Researcher: The surface that the binder covers on S-adenosylmethionine decarboxylase from Micromonosporaceae is mostly helical, with a little loop at its edge. It mixes small and greasy side chains with acidic ones. The chain modelled may be one domain of the full protein.

Target sequence: MTTTTQHPGPGAEPDGRGVDGFGMELLLDLSGCNPDVITSAALLKAWTVTLADAIGMTRWGEPTIAHFGEGDLYGWTVIQLITTSNINVHAVEATGDAYINVFSCRGFDPDAATALSVEFFGATAHHARVIQRRSPGKES

The starting binder is an 89-residue miniprotein that meets this surface with its first two helices.

Starting binder sequence: DKEDRKKMRKTAKDLLEILKDEIEEEDIDDDEELEREFDLFRRRFKIAFKWAIKLLNPGLNKKYAEELFEEMFEEIEEYKEKRKKKRKQ

A model of the two together, with the target as the first chain:
Amino acid sequence: MTTTTQHPGPGAEPDGRGVDGFGMELLLDLSGCNPDVITSAALLKAWTVTLADAIGMTRWGEPTIAHFGEGDLYGWTVIQLITTSNINVHAVEATGDAYINVFSCRGFDPDAATALSVEFFGATAHHARVIQRRSPGKES
Amino acid sequence: DKEDRKKMRKTAKDLLEILKDEIEEEDIDDDEELEREFDLFRRRFKIAFKWAIKLLNPGLNKKYAEELFEEMFEEIEEYKEKRKKKRKQ
């Protein structure tokens, strides 16, 4: 736990950009999403394509898309592999919420990813958290 | 610019077919429900088209994008009318 407090300062990046550790993950929770979007597998897939392109990532194959869940859990899940890890969403149709994570071992702009996703989903509120990922006992 | 227009047209056609397939999988029994489903189709296409065009060519050739959008909407309307006639048979 204590290793998470030692981040490289500005200008400590190998090539002028930094991922502190193995990679970074955006955890993005949306509320008040547009039902037209979250009930459409086609639009959710379009979002993964749009987001991957916007953050400079290359999709690896087609996404896994499934419509499942009971009661307040029911909705689409889309899992899109990218060459540097993955982009995922589970949308909850009953509540209009969407739960997104973007994990990459290459840096990306999490504010751009957040803004795009909020606009695409038509969300009225969001909560974004960015986490640096590192195996225990490793140095970057 | 020619390559941008080609990409826009291909993308628009692909989006139309993907969304059209979603409607073709639904059982629509009356004219009021048909209109509601096509309102949804149009709203979804508008969202998808906006984002596809924004990424392919942000701010460039807006006139062509508008003309292409109108053309795609005409195709949506033709498809709706075809579905409407088929139901009455």

Which residues matter on each side?

Modeller: On the target, Ala42, Lys45, Ala46 and Val49 line one helical stretch, and Thr50, Asp53, Leu116, Glu119 and Phe120 lie further along. Asp36 and the loop residue Ser40 add polar anchoring points. On the binder, helix 1 brings Ile18 against Ala42, and Glu22 hydrogen-bonds to Ser40 and the backbone of Ala42. Helix 2 brings Arg43 and Arg44 to Asp36, Trp51 to the Leu116 and Phe120 region, Lys50 and Lys54 to Glu119, and Leu55 to Thr50 and Asp53.

Nothing here is measured: both the structures and the binding effects come from computed models of the complex and from how favourably their interfaces rate. Whether any of these designs really binds is unknown.

Researcher: The first trial pairs p.Arg43Met with p.Trp51Tyr, both on helix 2. How does it fare against the starting design?

Modeller: It scores far below the incumbent, which stays the starting design. There, Arg43 forms a salt bridge with target Asp36, and Trp51 lies against Thr50, Leu116, Glu119 and Phe120. The model of the variant doesn't settle on a placement, so its new contacts can't be read. Methionine has no charge to offer Asp36, which may contribute, but the pair can't say which substitution does the harm.

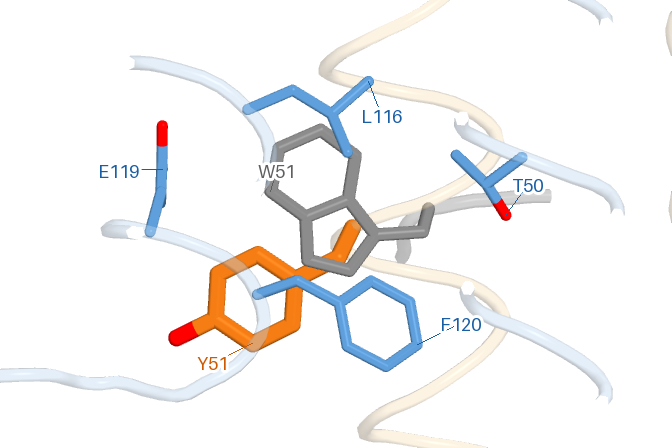
Close-up of p.Trp51Tyr on the binder, with the old side chain gray, the new one orange, and target residues Thr50, Leu116, Glu119 and Phe120 blue. Throughout, dashed lines are the polar contacts of just the one model drawn; the text goes by what most predictions agree on, which may be fewer bonds.

Researcher: The next trial pairs p.Ile18Phe on helix 1 with p.Trp51Gln on helix 2. What is the outcome?

Modeller: The pair is predicted to improve binding and becomes the incumbent. Ile18 touches only Ala42, whereas Phe18 also reaches Lys45, Ala46 and Val49 on the target. Gln51 gives up Trp51's contacts with Thr50 and Leu116, but keeps Glu119 and Phe120 and adds a hydrogen bond to Glu119. The binder's Lys50 loses its salt bridge with Glu119. The larger hydrophobic side chain at 18 plausibly helps, though the two substitutions aren't separated.

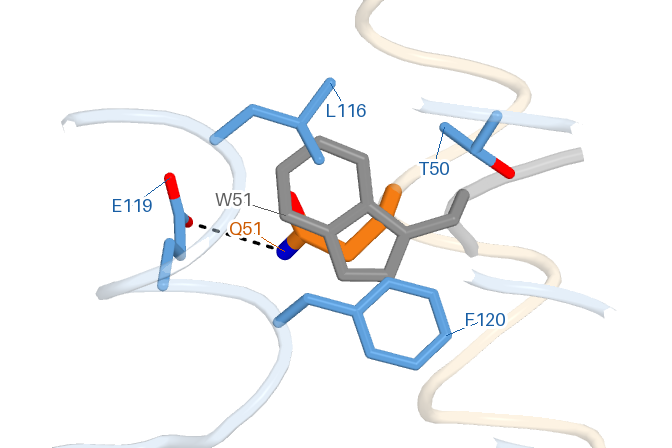
Close-up of p.Trp51Gln on the binder, shown with target residues Thr50, Leu116, Glu119 and Phe120.

Researcher: Now p.Arg43Met comes alone, on the design carrying Phe18 and Gln51. Where does it land?

Modeller: Far below the incumbent, which is unchanged. Arg43 holds a salt bridge with target Asp36, and with methionine the model again finds no dependable placement. The likely reason is charge: methionine can't pair with an acidic residue. This also suggests that p.Arg43Met could account for much of the first trial's drop, leaving tyrosine at 51 unjudged.

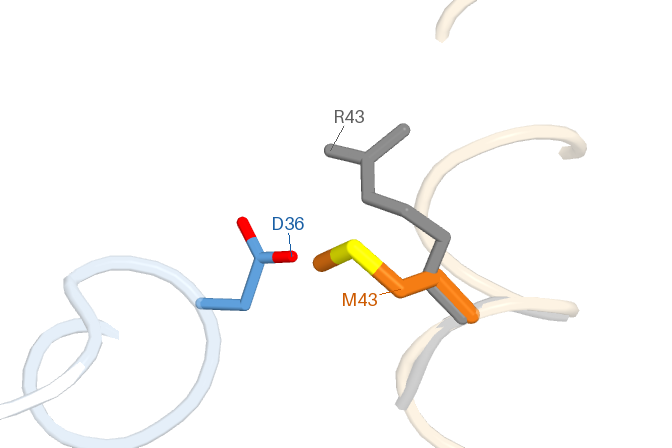
Close-up of p.Arg43Met on the binder, laid onto the earlier design's pose, with target residue Asp36.

Researcher: Next is p.Ala48Tyr, in the middle of helix 2. What does the prediction say?

Modeller: The substitution is expected to reduce affinity by a large margin, so the incumbent stays. Ala48 rests on target Phe120. Tyr48 keeps that contact and adds Ala46, yet its neighbours pay: Phe18 loses Ala46, Ile47 loses Leu43, and Leu55 trades Thr50 for Leu116. A bulky ring probably crowds a place that suits a small side chain.

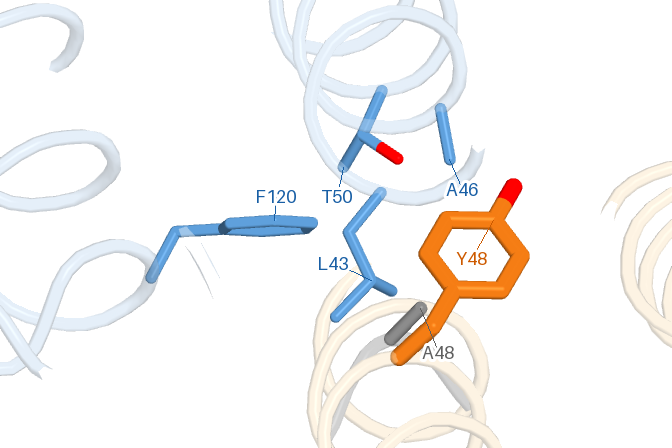
Close-up of p.Ala48Tyr on the binder, with target residues Leu43, Ala46, Thr50 and Phe120.

Researcher: The following trial has p.Ala48Ser and p.Ala52Met together, both on helix 2. Does it beat the incumbent?

Modeller: No, it scores far below, and the incumbent holds. Ser48 makes only a glancing approach to target Leu43 and Phe120, where Ala48 sits firmly on Phe120. Position 52 is marginal to Thr50 before and after. Elsewhere, Gln51 loses its hydrogen bond to Glu119, Arg44 its packing on Asp36, and Leu55 its contact with Asp53, while Lys54 gains packing on Glu119 and Leu55 gains Leu116. Serine's polarity may suit the greasy Phe120 poorly, but the methionine could equally be at fault.

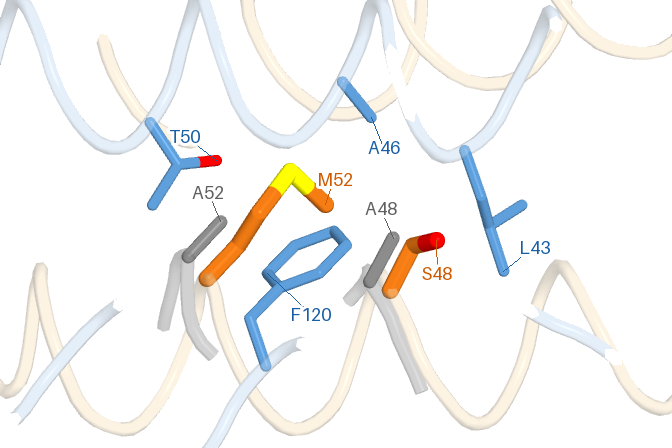
Close-up of p.Ala48Ser and p.Ala52Met on the binder, with target residues Leu43, Ala46, Thr50 and Phe120.

Researcher: Back on helix 1, the next trial is p.Leu19Ala. How does it compare?

Modeller: It is predicted to impair binding severely, and the incumbent remains. Leu19 lies against target Ala42; the variant's model gives no trustworthy placement for Ala19. Alanine offers much less hydrophobic surface, which is the simplest explanation for the loss.

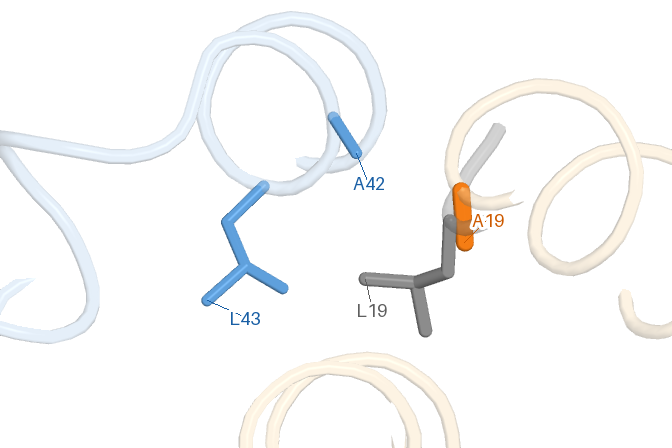
Close-up of p.Leu19Ala on the binder, with target residues Ala42 and Leu43.

Researcher: Position 43 returns with p.Arg43Asn. What happens there?

Modeller: This one also falls far below the incumbent, which is kept. Asn43 still hydrogen-bonds to target Asp36, but the salt bridge is gone. Ala48 gains Leu43 and Leu56 gains Asp53, without rescuing the prediction. Asparagine is polar but uncharged, so a positive charge facing Asp36 seems to be what matters.

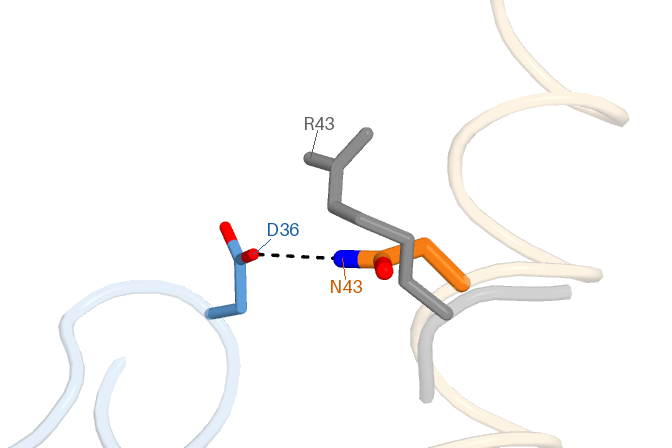
Close-up of p.Arg43Asn on the binder, with target residue Asp36.

Researcher: Next, p.Phe18Met on helix 1. Is there a difference?

Modeller: Essentially none: it scores level with the incumbent, which isn't replaced. Phe18 touches target Ala42, Lys45, Ala46 and Val49, while Met18 keeps only Lys45 and Ala46. Both side chains are sizeable and hydrophobic, which may be why the prediction hardly moves despite the narrower contact.

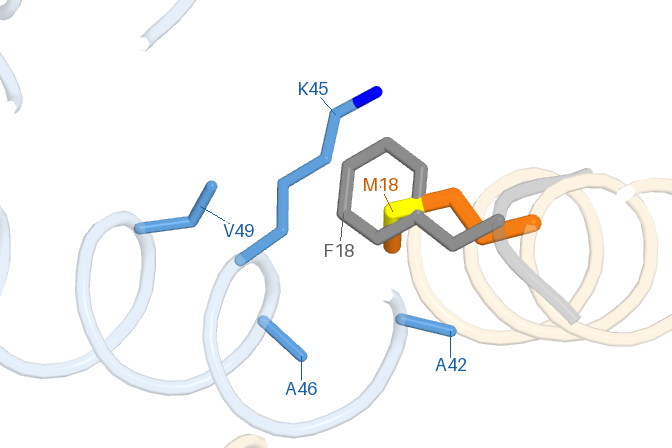
Close-up of p.Phe18Met on the binder, with target residues Ala42, Lys45, Ala46 and Val49.

Researcher: Then comes a pair on helix 2, p.Arg44Phe with p.Leu55Phe. What is its outcome?

Modeller: The pair scores far below the incumbent, which stays in place. Arg44 hydrogen-bonds to target Thr39 and the backbone of Asp36, and packs on Asp36, Ser40 and Leu43. Phe44 turns to Val37, Leu43 and Phe120, while Phe55 keeps Ala54 but loses Thr50 and Asp53. The whole pose shifts: Arg43 loses its salt bridge with Asp36, and the binder's Lys10 comes near the target's Arg59, a like charge. Phenylalanine can't replace arginine's hydrogen bonds, a probable cost, but the two substitutions can't be told apart.

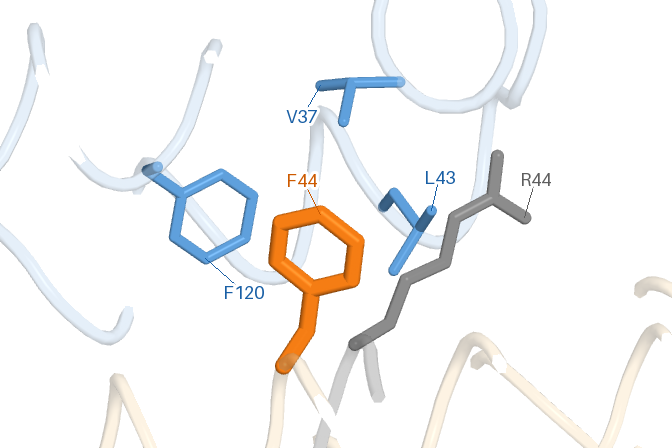
Close-up of p.Arg44Phe on the binder, the old binder laid onto the new pose, with target residues Val37, Leu43 and Phe120.

Researcher: Position 18 comes up again with p.Phe18Lys. What is predicted?

Modeller: A large loss of affinity is expected, and the incumbent stands. Phe18 covers target Ala42, Lys45, Ala46 and Val49; for Lys18 the model offers no reliable placement. A positive charge among small hydrophobic residues and beside the target's own Lys45 is a plausible cause.

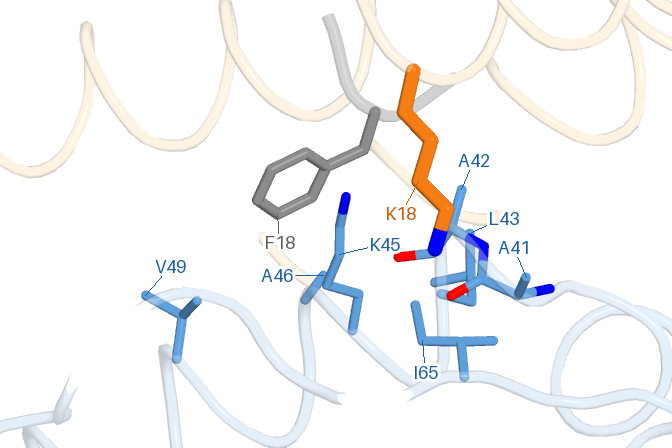
Close-up of p.Phe18Lys on the binder, laid onto the earlier design's pose, with target residues Ala41, Ala42, Leu43, Lys45, Ala46, Val49 and Ile65.

Researcher: What about p.Glu22Asn, also on helix 1?

Modeller: It scores far below the incumbent, so nothing is carried forward. Glu22 hydrogen-bonds to target Ser40 and to the backbone of Ala41 and Ala42, and also packs on Ser40 and Ala42. With Asn22 the model is too uncertain to show what survives. Asparagine is shorter and uncharged, so it may not sustain that network.

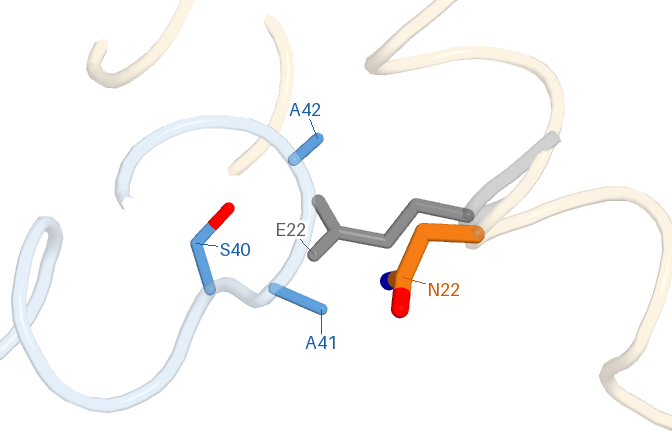
Close-up of p.Glu22Asn on the binder, with target residues Ser40, Ala41 and Ala42.

Researcher: The next trial is p.Leu55Val on helix 2. Where does it come out?

Modeller: It scores above the incumbent and takes its place, so Val55 joins Phe18 and Gln51. Val55 keeps all of Leu55's contacts, with target Thr50, Asp53 and Ala54. The one listed change is that Gln51 now also touches Leu116. Valine is slightly smaller and still hydrophobic, which evidently suffices here, but the contacts don't fully explain the gain.

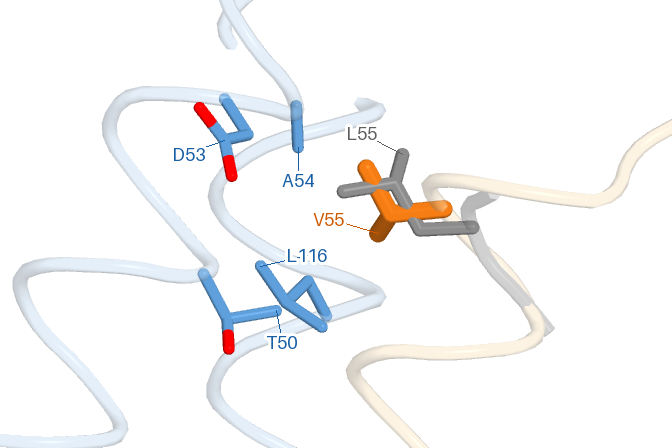
Close-up of p.Leu55Val on the binder, with target residues Thr50, Asp53, Ala54 and Leu116.

Researcher: On that design, p.Leu19Met and p.Ala48Lys are tried together. What is the result?

Modeller: The pair is predicted to impair binding strongly, and the incumbent is retained. Leu19 sits on target Ala42 and Ala48 on Phe120, but the variant's model doesn't fix either new side chain in place. A long, charged lysine is a poor match for Phe120, a likely contributor; what methionine does at 19 stays open.

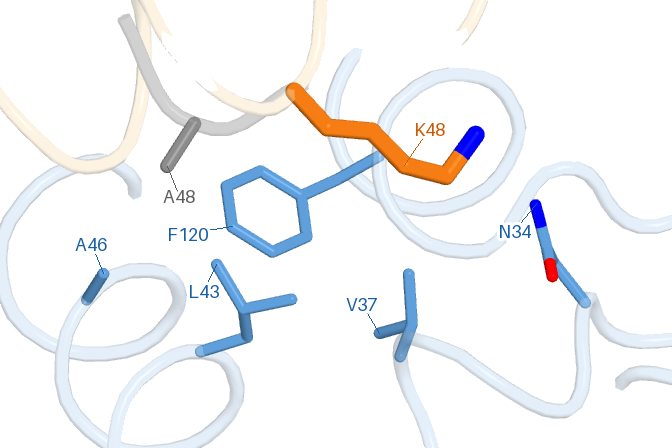
Close-up of p.Ala48Lys on the binder, with target residues Asn34, Val37, Leu43, Ala46 and Phe120.

Researcher: And p.Asp14Ile, on helix 1?

Modeller: It scores about level with the incumbent, which stays. Neither Asp14 nor Ile14 has a lasting contact with the target. Leu15 gains Ala46 and Leu56 gains Asp53, without a matching rise in the prediction. A side chain that doesn't meet the target probably has little direct say in binding.

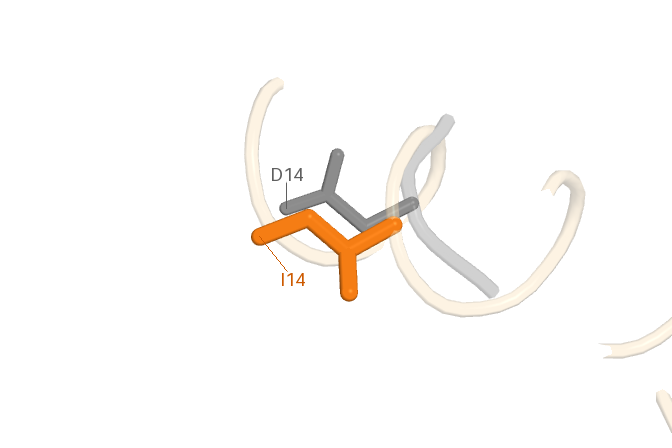
Close-up of p.Asp14Ile on the binder, with no target residue near enough to be drawn.

Researcher: Next, p.Leu15Tyr on helix 1 is paired with p.Leu56Phe on helix 2. Does the prediction move?

Modeller: Hardly; the pair is on a par with the incumbent and isn't carried forward. Leu15 and Leu56 only graze target Ala46 and Asp53. Tyr15 packs on Ala46 and hydrogen-bonds to Thr50, and Phe56 packs on Asp53, while Gln51 loses Leu116. The gains and that loss may offset each other, though the contacts can't prove it.

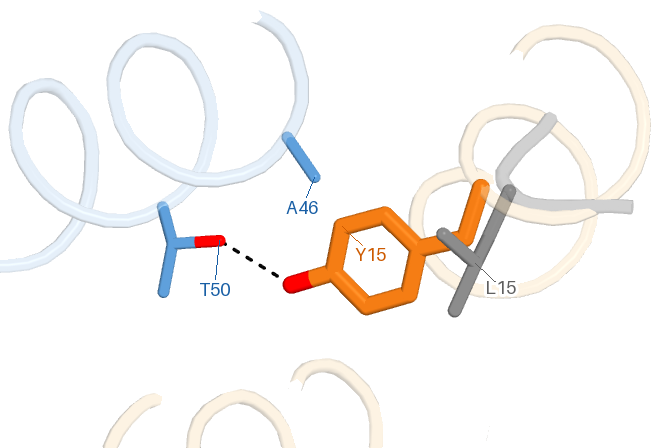
Close-up of p.Leu15Tyr on the binder, with target residues Ala46 and Thr50.

Researcher: Then p.Leu40Tyr with p.Ile47Arg, both on helix 2. How do they score?

Modeller: Far below the incumbent, which keeps its place. Leu40 packs on target Asp36, and Ile47 on Val37 and Leu43; the variant's model leaves both replacements without a clear position. Arginine's charge fits poorly against Val37 and Leu43, a likely cost, but tyrosine's share is unknown.

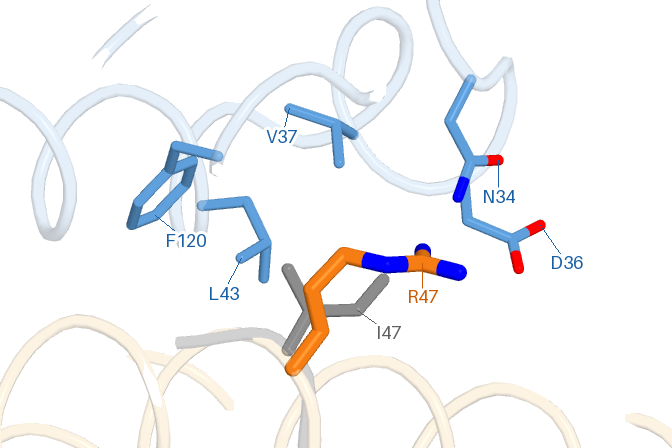
Close-up of p.Ile47Arg on the binder, laid onto the earlier design's pose, with target residues Asn34, Asp36, Val37, Leu43 and Phe120.

Researcher: Which design is the overall best, then?

Modeller: The one carrying p.Ile18Phe, p.Trp51Gln and p.Leu55Val, which scores far above the starting design.

Final binder sequence: DKEDRKKMRKTAKDLLEFLKDEIEEEDIDDDEELEREFDLFRRRFKIAFKQAIKVLNPGLNKKYAEELFEEMFEEIEEYKEKRKKKRKQ

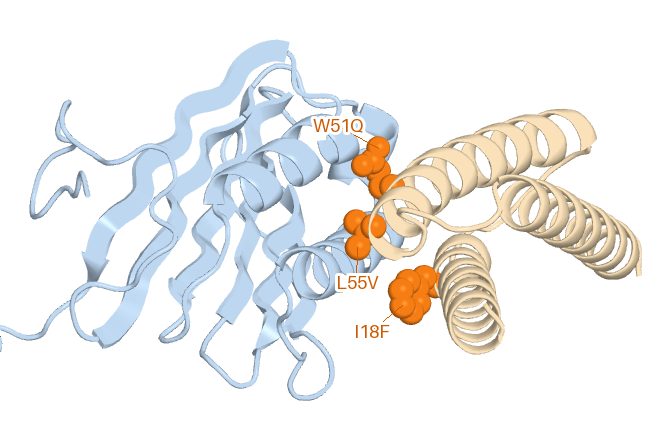
The whole final complex, with the target pale blue, the binder pale orange, and the side chains that differ from the start shown as orange spheres.

Researcher: What does this target want from a binder?

Modeller: The predictions favor a hydrophobic patch framed by well-placed polar groups. At 18, a sizeable hydrophobic side chain suits Ala42, Lys45 and Ala46: phenylalanine and methionine rate alike, and lysine fares badly. At 19, leucine is favored over alanine, with methionine unresolved. At 48, keep alanine: tyrosine alone costs a lot, and serine and lysine fail in pairs. At 55, valine is preferred to leucine; phenylalanine is tested only alongside a change at 44.

Among the polar positions, 43 needs arginine's positive charge for Asp36, since a hydrogen bond alone doesn't suffice. Glu22 should stay to hold Ser40 and the nearby backbone. Arg44 looks worth keeping, as does hydrophobic Ile47 against Val37 and Leu43, though both are tested only in pairs. Glutamine at 51 serves Glu119 and Phe120 well, but its benefit is never separated from that of Phe18. Lys54, which pairs with Glu119, is untested. Above all, avoid placing charge on the greasy patch or removing it opposite Asp36, and don't expect added contacts alone to raise the prediction.